# Reshaping an antibody interface with an SRPBCC domain protein

The target, an SRPBCC domain-containing protein from Ilumatobacter sp.: MSAAGRAVSPVDVTTVVELTVEIDAPPAAVYDLWTTADGLCAWWGVAASVDVRVGGSIEVDIDGEHVMIGEFLELDPPHRLAMTFGWRDGELPPGASTVEVTFDPRAGGGTTVTLRHAGLPVDFVDSHVRGWAHFLGEPFHRAGSA

The starting antibody Fv: VH: QVQLVQSGAEVKKPGSSVKVSCKASGGSIIDFAISWVRQAPGQGLEWMGWIIPLYGVTNYAQKFQGRVIITADESSNTAYMELNSLKSEDTAVYYCAKRNIGYPETEEEEEERYRGIWGQGTMVTVSS VL: DIVLTQTPLSLPVSLGDQASISCRSSQSLGDLFGFSEFHWYLQKPGQSPKLLIYKVSNRASGVPDRFSGSGSGTDFTLKISRVEAEDLGVYFCSQKGLGSLTTFGAGTKLELK

The predicted pose of the binder on its target:
């Protein structure tokens, strides 16, 4: 416990990125976009490899050079997943951060997707906000509409 | 050891199309990506796009989106760049270049990712 | 689109001079997920470009230590501490972003006075 019990490290508090998007597809279909190779390649990468179990790996090659490497921490289909997150080549190594995603059904159909990315060093927060906003924007919406 | 040999020079009329070939030897085209770059006379380099034949995925520079088609044929070990609706400003030398894929395990392999292997270039002249 | 602006476009020198070439990017490196890579190439007449410096400051194999690269954000510099005849040619900066989208500068011609 920190002195005074009220202070937290700015890194611990300021390194959480949170985005919410709405997708016109049922939760199970949207969950598959995160847990299948074809699904991940529909919005995020050019190639992917997924072992969908707790402790299983997830790898997404974004462009033939930059690869995200993760390990599933939680799987509760179609509602929630969590994974470690890092880049094979870069300053945020595999295991250094975590991503949690929830998939909440909307009235009338569709899904509200909330992503939380925790454990980011302060210097990487803005770039990961931009990265997630880019891919969870038009690419993710297009993949959910197919 | 990989070598890239391009098709010969071409003279084209405005409004027509050109398709430049880039044949690989000393390695299979499925094992790397191919980038296309052009250089107008007396001008700088201009990146056009790439293909990753293994994944069947292309990516094009915004300037060329809608006019360029990059393809690859594994059986002939050849990549192609087709540029449509040619204009006089498309007069340039067109290069293909090898782009490594995968993770480098040594500093030498990391450097080779950026050094590239380039074809000899193909002069395309667009004139009436 | 990212634009790379090189200055100067022509750099006349005497052998033995120091030379400095600037490249300014219209957008900061590290745009999406922190991935952008910045390189320098040298092109001699009738040849394809040859890698000189990769990832801002790493000299390619065979490149003499009189070449150095530096910079961050939007501003990058190539320096030659003592120009030799073999250094003459056109220098290009290059930026590669996520998605392997690549941009080149217009080039700087290093030439004898």
């Amino acid at each position: 416990m920190s002195a005074a019990g009220r202070a937290v490290s700015p890194v611990d508090v300021t390194t959480v990125v949170e985005l919410t998007v709405e997708i016109d597809a049922p939760p199970a279909a949207v969950y598959d976009l995160w847990t299948t190779a074809d699904g991940l390649c529909a919005w995020w990468g050019v190639a992917a490899s997924v072992d969908v179990r707790v402790g299983g790996s997830i790898e997404v090659d974004i462009d033939g050079e930059h690869v995200m490497i993760g390990e599933f921490l939680e799987l509760d289909p179609p509602h929630r997943l969590a994974m470690t997150f890092g880049w094979r080549d870069g300053e945020l190594p595999p295991g250094a951060s975590t991503v949690e995603v929830t998939f909440d059904p909307r009235a009338g159909g569709g899904t509200t997707v909330t992503l939380r990315h925790a454990g980011l060093p302060v210097d990487f927060v803005d770039s990961h906000v931009r990265g997630w906003a880019h891919f969870l924007g038009e690419p993710f919406h297009r993949a959910g509409s197919a | 050891q990989v070598q890239l040999v391009q098709s010969g020079a071409e003279v084209k009329k405005p409004g027509s199309s050109v398709k430049v070939s880039c044949k690989a030897s000393g390695g299979s085209i499925i094992d790397f990506a191919i980038s296309w770059v052009r250089q107008a006379p007396g001008q700088g380099l201009e990146w056009m796009g790439w293909i990753i034949p293994l994944y069947g995925v292309t990516n094009y520079a915004q300037k060329f989106q809608g006019r360029v088609i990059i393809t690859a044929d594994e059986s002939s070990n050849t990549a192609y760049m087709e540029l449509n609706s040619l204009k006089s400003e498309d007069t340039a030398v067109y290069y293909c270049a090898k782009r490594n894929i995968g993770y480098p395990e040594t500093e030498e392999e990391e450097e080779e990712r950026y050094r590239g292997i380039w074809g000899q270039g193909t002069m395309v002249t667009v004139s009436s | 689109d990212i634009v790379l602006t090189q200055t100067p476009l022509s750099l006349p020198v005497s052998l033995g001079d120091q030379a400095s070439i600037s490249c300014r990017s219209s957008q900061s490196l590290g745009d999406l997920f922190g991935f952008s890579e910045f390189h320098w190439y040298l092109q001699k007449p009738g040849q394809s470009p040859k890698l000189l410096i990769y990832k801002v400051s790493n000299r390619a194999s065979g490149v003499p230590d009189r070449f150095s690269g530096s910079g961050s954000g939007t501003d990058f510099t190539l320096k030659i501490s003592r120009v030799e005849a073999e250094d003459l040619g056109v220098y290009f900066c290059s930026q590669k972003g996520l998605g392997s989208l690549t941009t080149f500068g217009a080039g700087t011609k290093l030439e004898l006075k």

The site spanned a helical surface of the target, including Arg130, His134 and Phe135, strand residues such as Val46 and Trp87, and loops bearing Asp63, Glu65, Arg88 and Asp89. Heavy-chain CDR-H2 and CDR-H3 and light-chain CDR-L1 and CDR-L3 made the contacts. Residues are numbered sequentially along each chain, not by an antibody convention.

All structures and binding outcomes here were computed, not measured. Each round modified the running best and was compared with it.

## Round 1: CDR-H3

The first replacement was heavy-chain proline 104 to valine. The proline had no consistent contact with the target.

Predicted binding was stronger, and the variant became the running best. Val104 only grazed target Asp89, while heavy-chain Arg113 gave up its salt bridge to Asp89 and settled against target Glu65. Removing proline's backbone constraint may have let the loop adjust.

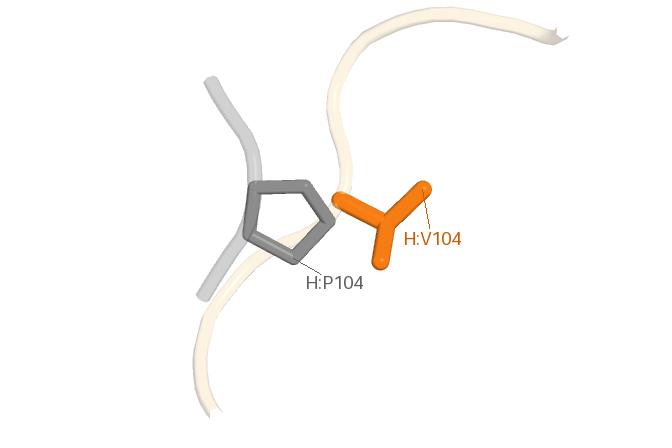
Heavy-chain proline 104 to valine, with the old side chain gray and the new one orange; target residues, blue in these close-ups, are too distant to appear here. The close-ups each come from a single predicted structure, whose polar contacts are dashed; only those that persist from model to model count as bonds in the text.

## Round 2: CDR-H3 and CDR-L1

Heavy-chain asparagine 100 to aspartate was paired with light-chain glycine 34 to leucine. The old residues lightly touched target Glu65 and Ser127, respectively.

The pair made a far poorer predicted binder and was discarded. Leu34 packed against target Phe124, Ser127 and His128, while Asp100 stayed near Glu65. Charge repulsion or the loss of glycine's flexibility could have outweighed the added packing.

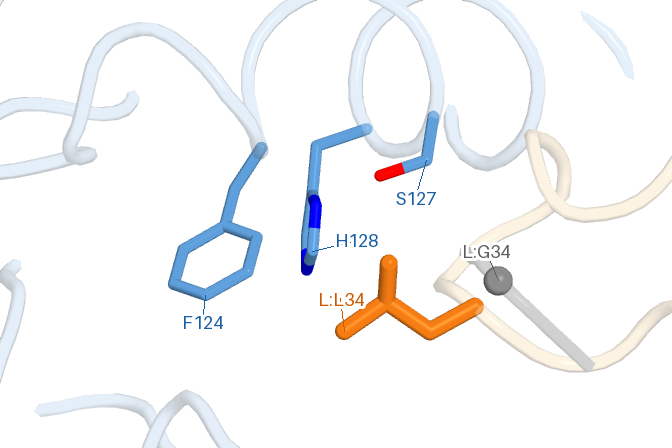
Light-chain glycine 34 to leucine, with target Phe124, Ser127 and His128.

## Round 3: CDR-L3

Next came light-chain glycine 99 to isoleucine, at a residue in marginal contact with target Asp63.

The modelled interface deteriorated sharply, so glycine stayed. Ile99 reached target His134 and Phe135, and light-chain Lys96 gained a salt bridge to Asp63. These gains do not explain the result; perhaps a side chain branching so close to the backbone strained the loop.

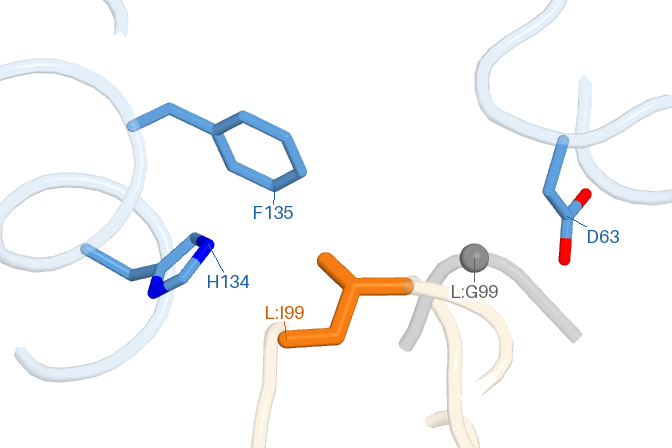
Light-chain glycine 99 to isoleucine, with target Asp63, His134 and Phe135.

## Round 4: CDR-L1

This round changed light-chain phenylalanine 35 to isoleucine. The ring had rested against target Ile62, His66 and Trp87.

Predicted binding was much weaker, and the replacement was dropped. Ile35 retained only His66, and heavy-chain Gly102 lost its backbone hydrogen bond with target Gly64. Isoleucine, although hydrophobic, probably lacked the reach and flat face to span this patch.

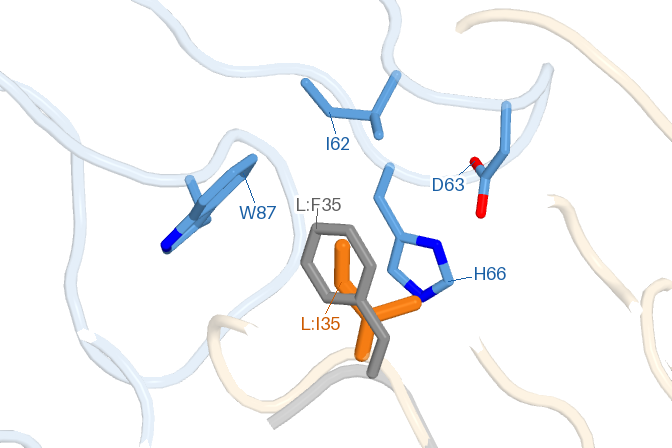
Light-chain phenylalanine 35 to isoleucine, with target Ile62, Asp63, His66 and Trp87.

## Round 5: CDR-L1

The replacement was light-chain phenylalanine 33 to glutamine. Phe33 nestled among target Trp87, His128, Gly131, Trp132 and Phe135, and its backbone hydrogen-bonded to that of Ser127.

The variant was a far poorer predicted binder and was set aside. It could not be placed reliably on the target, so its contacts were uncertain. A flexible polar amide was probably a poor substitute for a ring in this aromatic pocket.

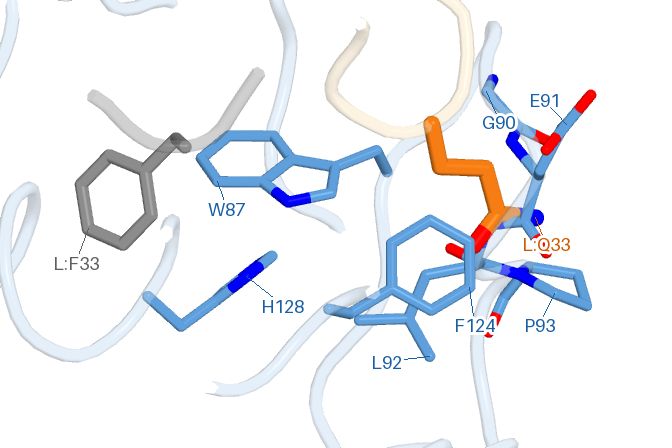
Light-chain phenylalanine 33 to glutamine, overlaid on the earlier design's pose, with target residues including Trp87, Phe124 and His128.

## Round 6: CDR-H3 and CDR-L3

Heavy-chain valine 104 to aspartate accompanied light-chain leucine 98 to phenylalanine. Val104 skimmed target Asp89, and Leu98 lay against target His134 and Phe135.

Together they greatly weakened predicted binding, and neither was kept. Phe98 contacted target Ile62, Asp63 and Phe135 but not His134, while Asp104 remained near Asp89. The bulkier ring, the neighboring negative charges or both may have been responsible.

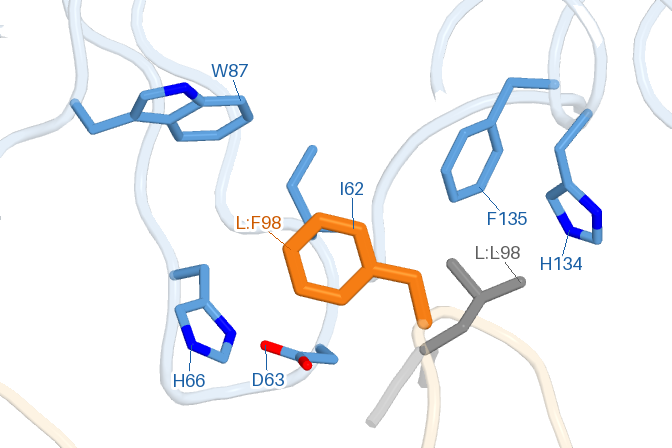
Light-chain leucine 98 to phenylalanine, with target residues including Ile62, Asp63, His134 and Phe135.

## Round 7: CDR-H3

This round took heavy-chain tyrosine 103 to glutamate. The tyrosine had leaned on target Arg88 and Asp89.

The modelled interface improved, giving a new running best. Glu103 still packed against Arg88, but formed no salt bridge and sat near the like-charged Asp89. The contacts offered no clear explanation, though a flexible polar side chain may have suited this charged loop better than a ring.

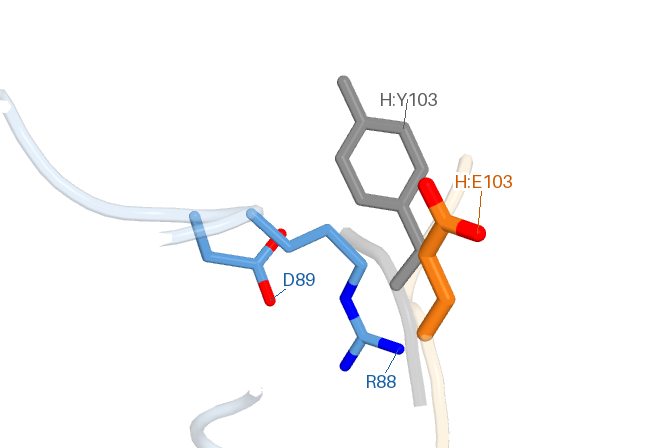
Heavy-chain tyrosine 103 to glutamate, with target Arg88 and Asp89.

## Round 8: CDR-L1

The replacement was light-chain glycine 30 to asparagine, where the glycine just brushed target Ser127.

Predicted binding was weaker, so Gly30 remained. Asparagine made the same faint contact and added nothing. Any cost may have come from the loop's shape, since glycine allows backbone angles that other residues adopt less easily.

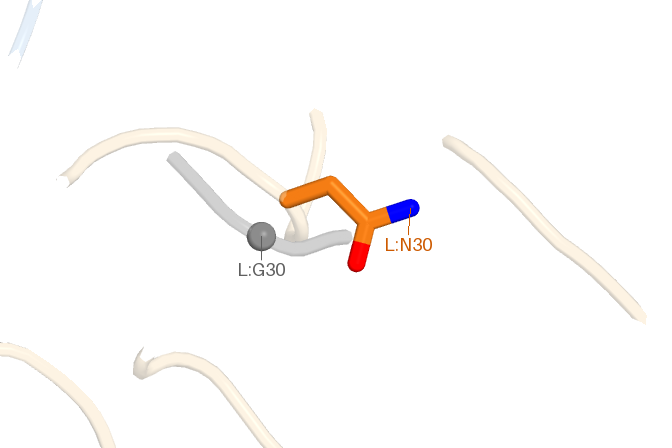
Light-chain glycine 30 to asparagine, with no target residue near enough to draw.

## Round 9: CDR-L3

Light-chain glycine 99 to arginine was tried next. In the running best, the glycine's backbone hydrogen-bonded to target Asp63.

This was a poorer predicted binder and was not retained. Arg99 instead bonded to the backbone of target Cys41, and light-chain Leu98 shifted from target Ile62 and His66 toward His134. Accommodating the long, charged side chain may have displaced useful packing.

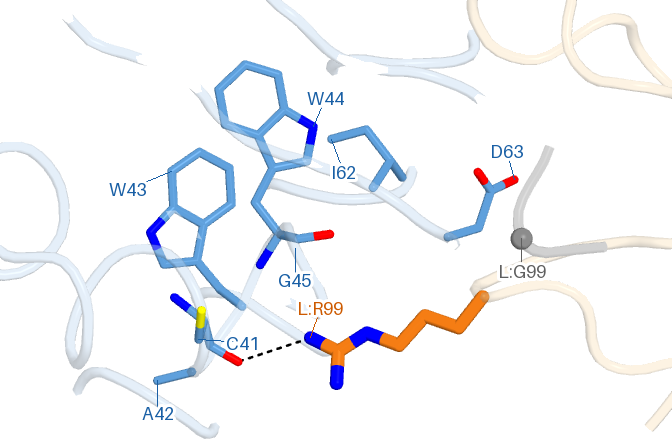
Light-chain glycine 99 to arginine, with target Cys41 through Gly45, Ile62 and Asp63.

## Round 10: CDR-H3

Changing heavy-chain glutamate 103 to lysine reversed a charge that lay against target Arg88 and close to Asp89.

Predicted binding was essentially unchanged, and the running best kept glutamate. Lys103 also packed against Arg88. The similar results suggested that the sign of the charge mattered little beside this mixed acidic and basic pair.

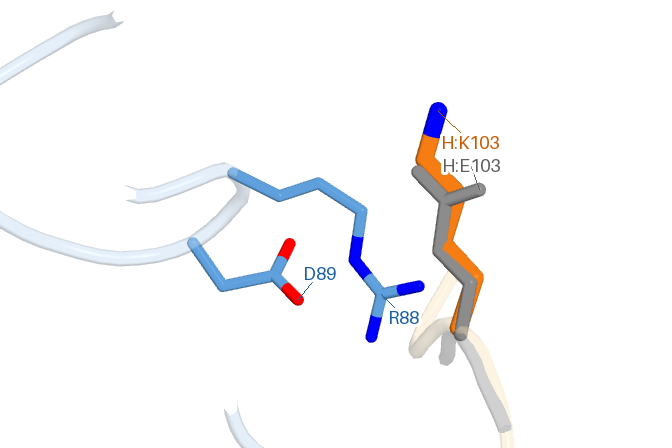
Heavy-chain glutamate 103 to lysine, with target Arg88 and Asp89.

## Round 11: CDR-H3 and CDR-L1

Heavy-chain arginine 113 to lysine was combined with light-chain phenylalanine 33 to leucine. Arg113 packed against target Glu65 and formed a salt bridge with it, while Phe33 filled the aromatic pocket.

The modelled interface deteriorated severely, and both were rejected. No dependable binding pose emerged. Losing the ring was a plausible cause, given round 5, but lysine's different reach and hydrogen bonding could also have contributed.

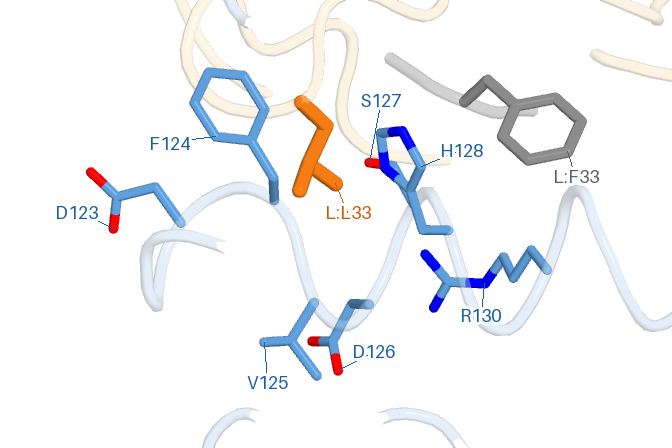
Light-chain phenylalanine 33 to leucine, overlaid on the earlier design's pose, with target Asp123 through His128 and Arg130.

## Round 12: CDR-L3

This round joined light-chain glycine 99 to leucine with light-chain leucine 101 to isoleucine. Gly99 made its backbone hydrogen bond to target Asp63, and Leu101 had no persistent target contact.

The result was a better predicted binder, which became the running best. Leu99 preserved the Asp63 bond while packing against target Phe135, and light-chain Gly34 gained a backbone hydrogen bond to target Ser127. Ile101 still made no steady contact. Leucine, uncharged and branching farther out than isoleucine, may have fitted position 99 without strain, although neither replacement was tested alone.

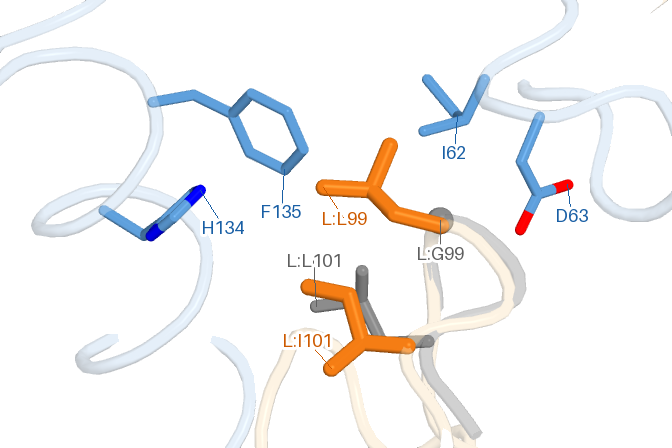
Light-chain glycine 99 to leucine and leucine 101 to isoleucine, with target Ile62, Asp63, His134 and Phe135.

## Round 13: CDR-L1

The replacement was light-chain leucine 32 to threonine. Leucine had lain along the target helix at Arg130, Gly131 and His134.

Predicted binding weakened, and Leu32 was retained. Thr32 only grazed Ser127, Arg130 and Gly131. Other contacts shifted too, including loss of the salt bridge between heavy-chain Arg113 and target Glu65. The shorter, polar side chain probably covered too little of the helix.

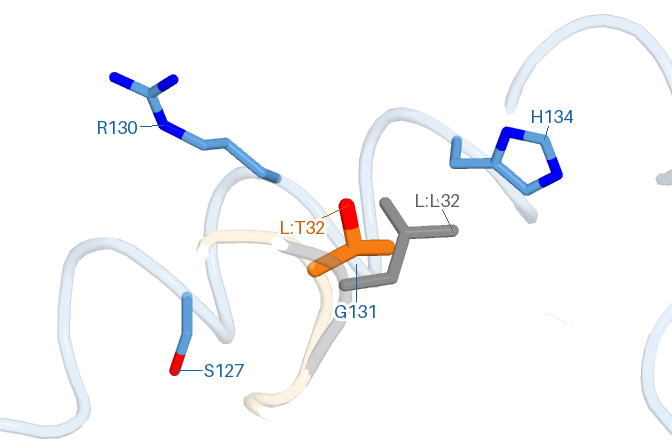
Light-chain leucine 32 to threonine, with target Ser127, Arg130, Gly131 and His134.

## Round 14: CDR-H2

Heavy-chain isoleucine 52 to aspartate came with heavy-chain valine 57 to phenylalanine. Both original residues packed against target Val46.

This combination was a much poorer predicted binder and was discarded. Phe57 still met Val46, but Asp52 had no stable contact, and heavy-chain Arg99 lost its hydrogen bond to the backbone of target Asp63. A charge in this hydrophobic cluster was probably costly, though the larger ring may have shared the blame.

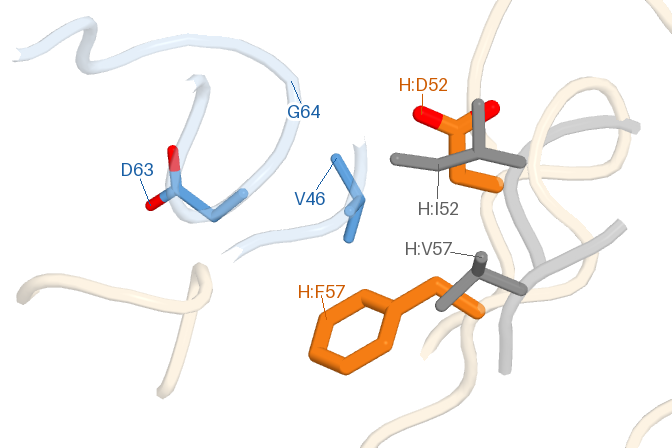
Heavy-chain isoleucine 52 to aspartate and valine 57 to phenylalanine, with target Val46, Asp63 and Gly64.

## Round 15: CDR-L1 and CDR-L3

Light-chain glycine 30 to aspartate was paired with light-chain leucine 98 to glycine. Gly30 hydrogen-bonded through its backbone to target Arg130, and Leu98 contacted target Ile62, His66 and Phe135.

Predicted binding was far weaker, leaving the running best unchanged. Asp30 added a salt bridge to Arg130, but Gly98 lost leucine's packing, and light-chain Leu99 no longer bonded to target Asp63. The vacated space may have outweighed the new charge pair, and round 8 suggested that replacing Gly30 could carry its own cost.

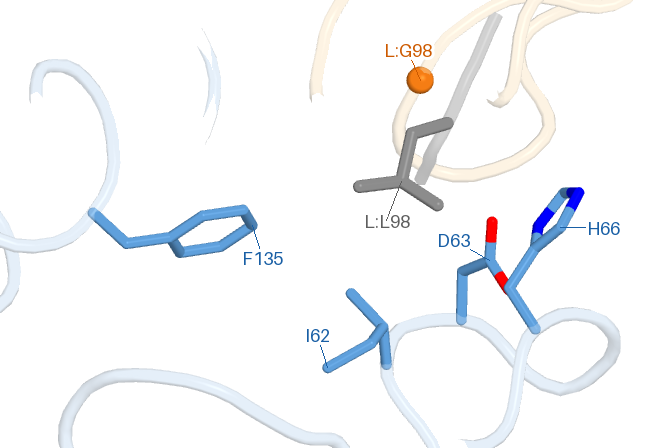
Light-chain leucine 98 to glycine, with target Ile62, Asp63, His66 and Phe135.

## Round 16: CDR-L1

The replacements were light-chain glycine 34 to aspartate and light-chain phenylalanine 35 to tyrosine. Gly34 made a backbone hydrogen bond to target Ser127, and Phe35 rested on target His66 and Trp87.

The modelled interface deteriorated greatly, and neither was carried forward. Asp34 only brushed His66, Tyr35 moved to target Phe124, and light-chain Gly30 and Leu32 lost contacts with the helix. The loop appeared to have rearranged, whether from losing glycine, adding a hydroxyl or both.

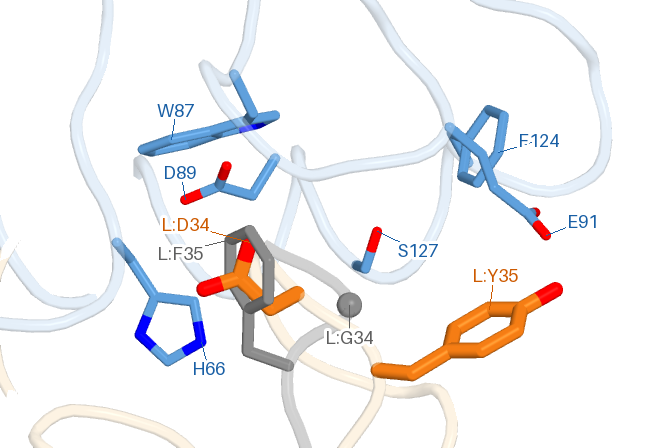
Light-chain glycine 34 to aspartate and phenylalanine 35 to tyrosine, with target residues including His66, Trp87, Phe124 and Ser127.

## The final design

The overall best came from round 12: VH: QVQLVQSGAEVKKPGSSVKVSCKASGGSIIDFAISWVRQAPGQGLEWMGWIIPLYGVTNYAQKFQGRVIITADESSNTAYMELNSLKSEDTAVYYCAKRNIGEVETEEEEEERYRGIWGQGTMVTVSS VL: DIVLTQTPLSLPVSLGDQASISCRSSQSLGDLFGFSEFHWYLQKPGQSPKLLIYKVSNRASGVPDRFSGSGSGTDFTLKISRVEAEDLGVYFCSQKGLLSITTFGAGTKLELK

It carried heavy-chain Glu103 and Val104 and light-chain Leu99 and Ile101. It was a far better predicted binder than the start, with a confidently modelled interface.

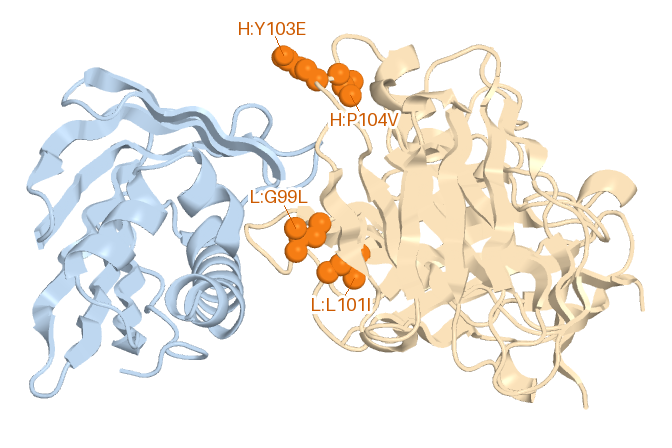
The final complex, with the target pale blue, the antibody pale orange and side chains differing from the start as orange spheres.

## What this target wants

The predictions favored a hydrophobic core supplied by the light chain: Phe33 in the pocket lined by target Trp87, Trp132 and Phe135, Phe35 against His66 and Trp87, and Leu32 along the helix. The best model also placed light-chain Leu98 and Leu99 against target Phe135 and kept light-chain Gly30 and Gly34, whose backbones bonded to Arg130 and Ser127.

Around that core, it paired heavy-chain Arg99 and Arg113 and light-chain Lys96 with target Glu65, and light-chain Asp31 with Arg130. Heavy-chain Ile52, Tyr55 and Val57 covered target Val46. The predictions preferred valine to proline at heavy-chain 104 and accepted a flexible side chain of either charge at 103.

They disfavored removing the CDR-L1 rings, shortening light-chain Leu32, putting asparagine at light-chain 30, or putting isoleucine or arginine at light-chain 99. Evidence against changing light-chain Gly34, Leu98 or the heavy-chain cluster on Val46 came only from paired replacements. Throughout, added contacts alone did not ensure stronger predicted binding; the models favored side chains that fitted while preserving the neighboring packing and backbone hydrogen bonds.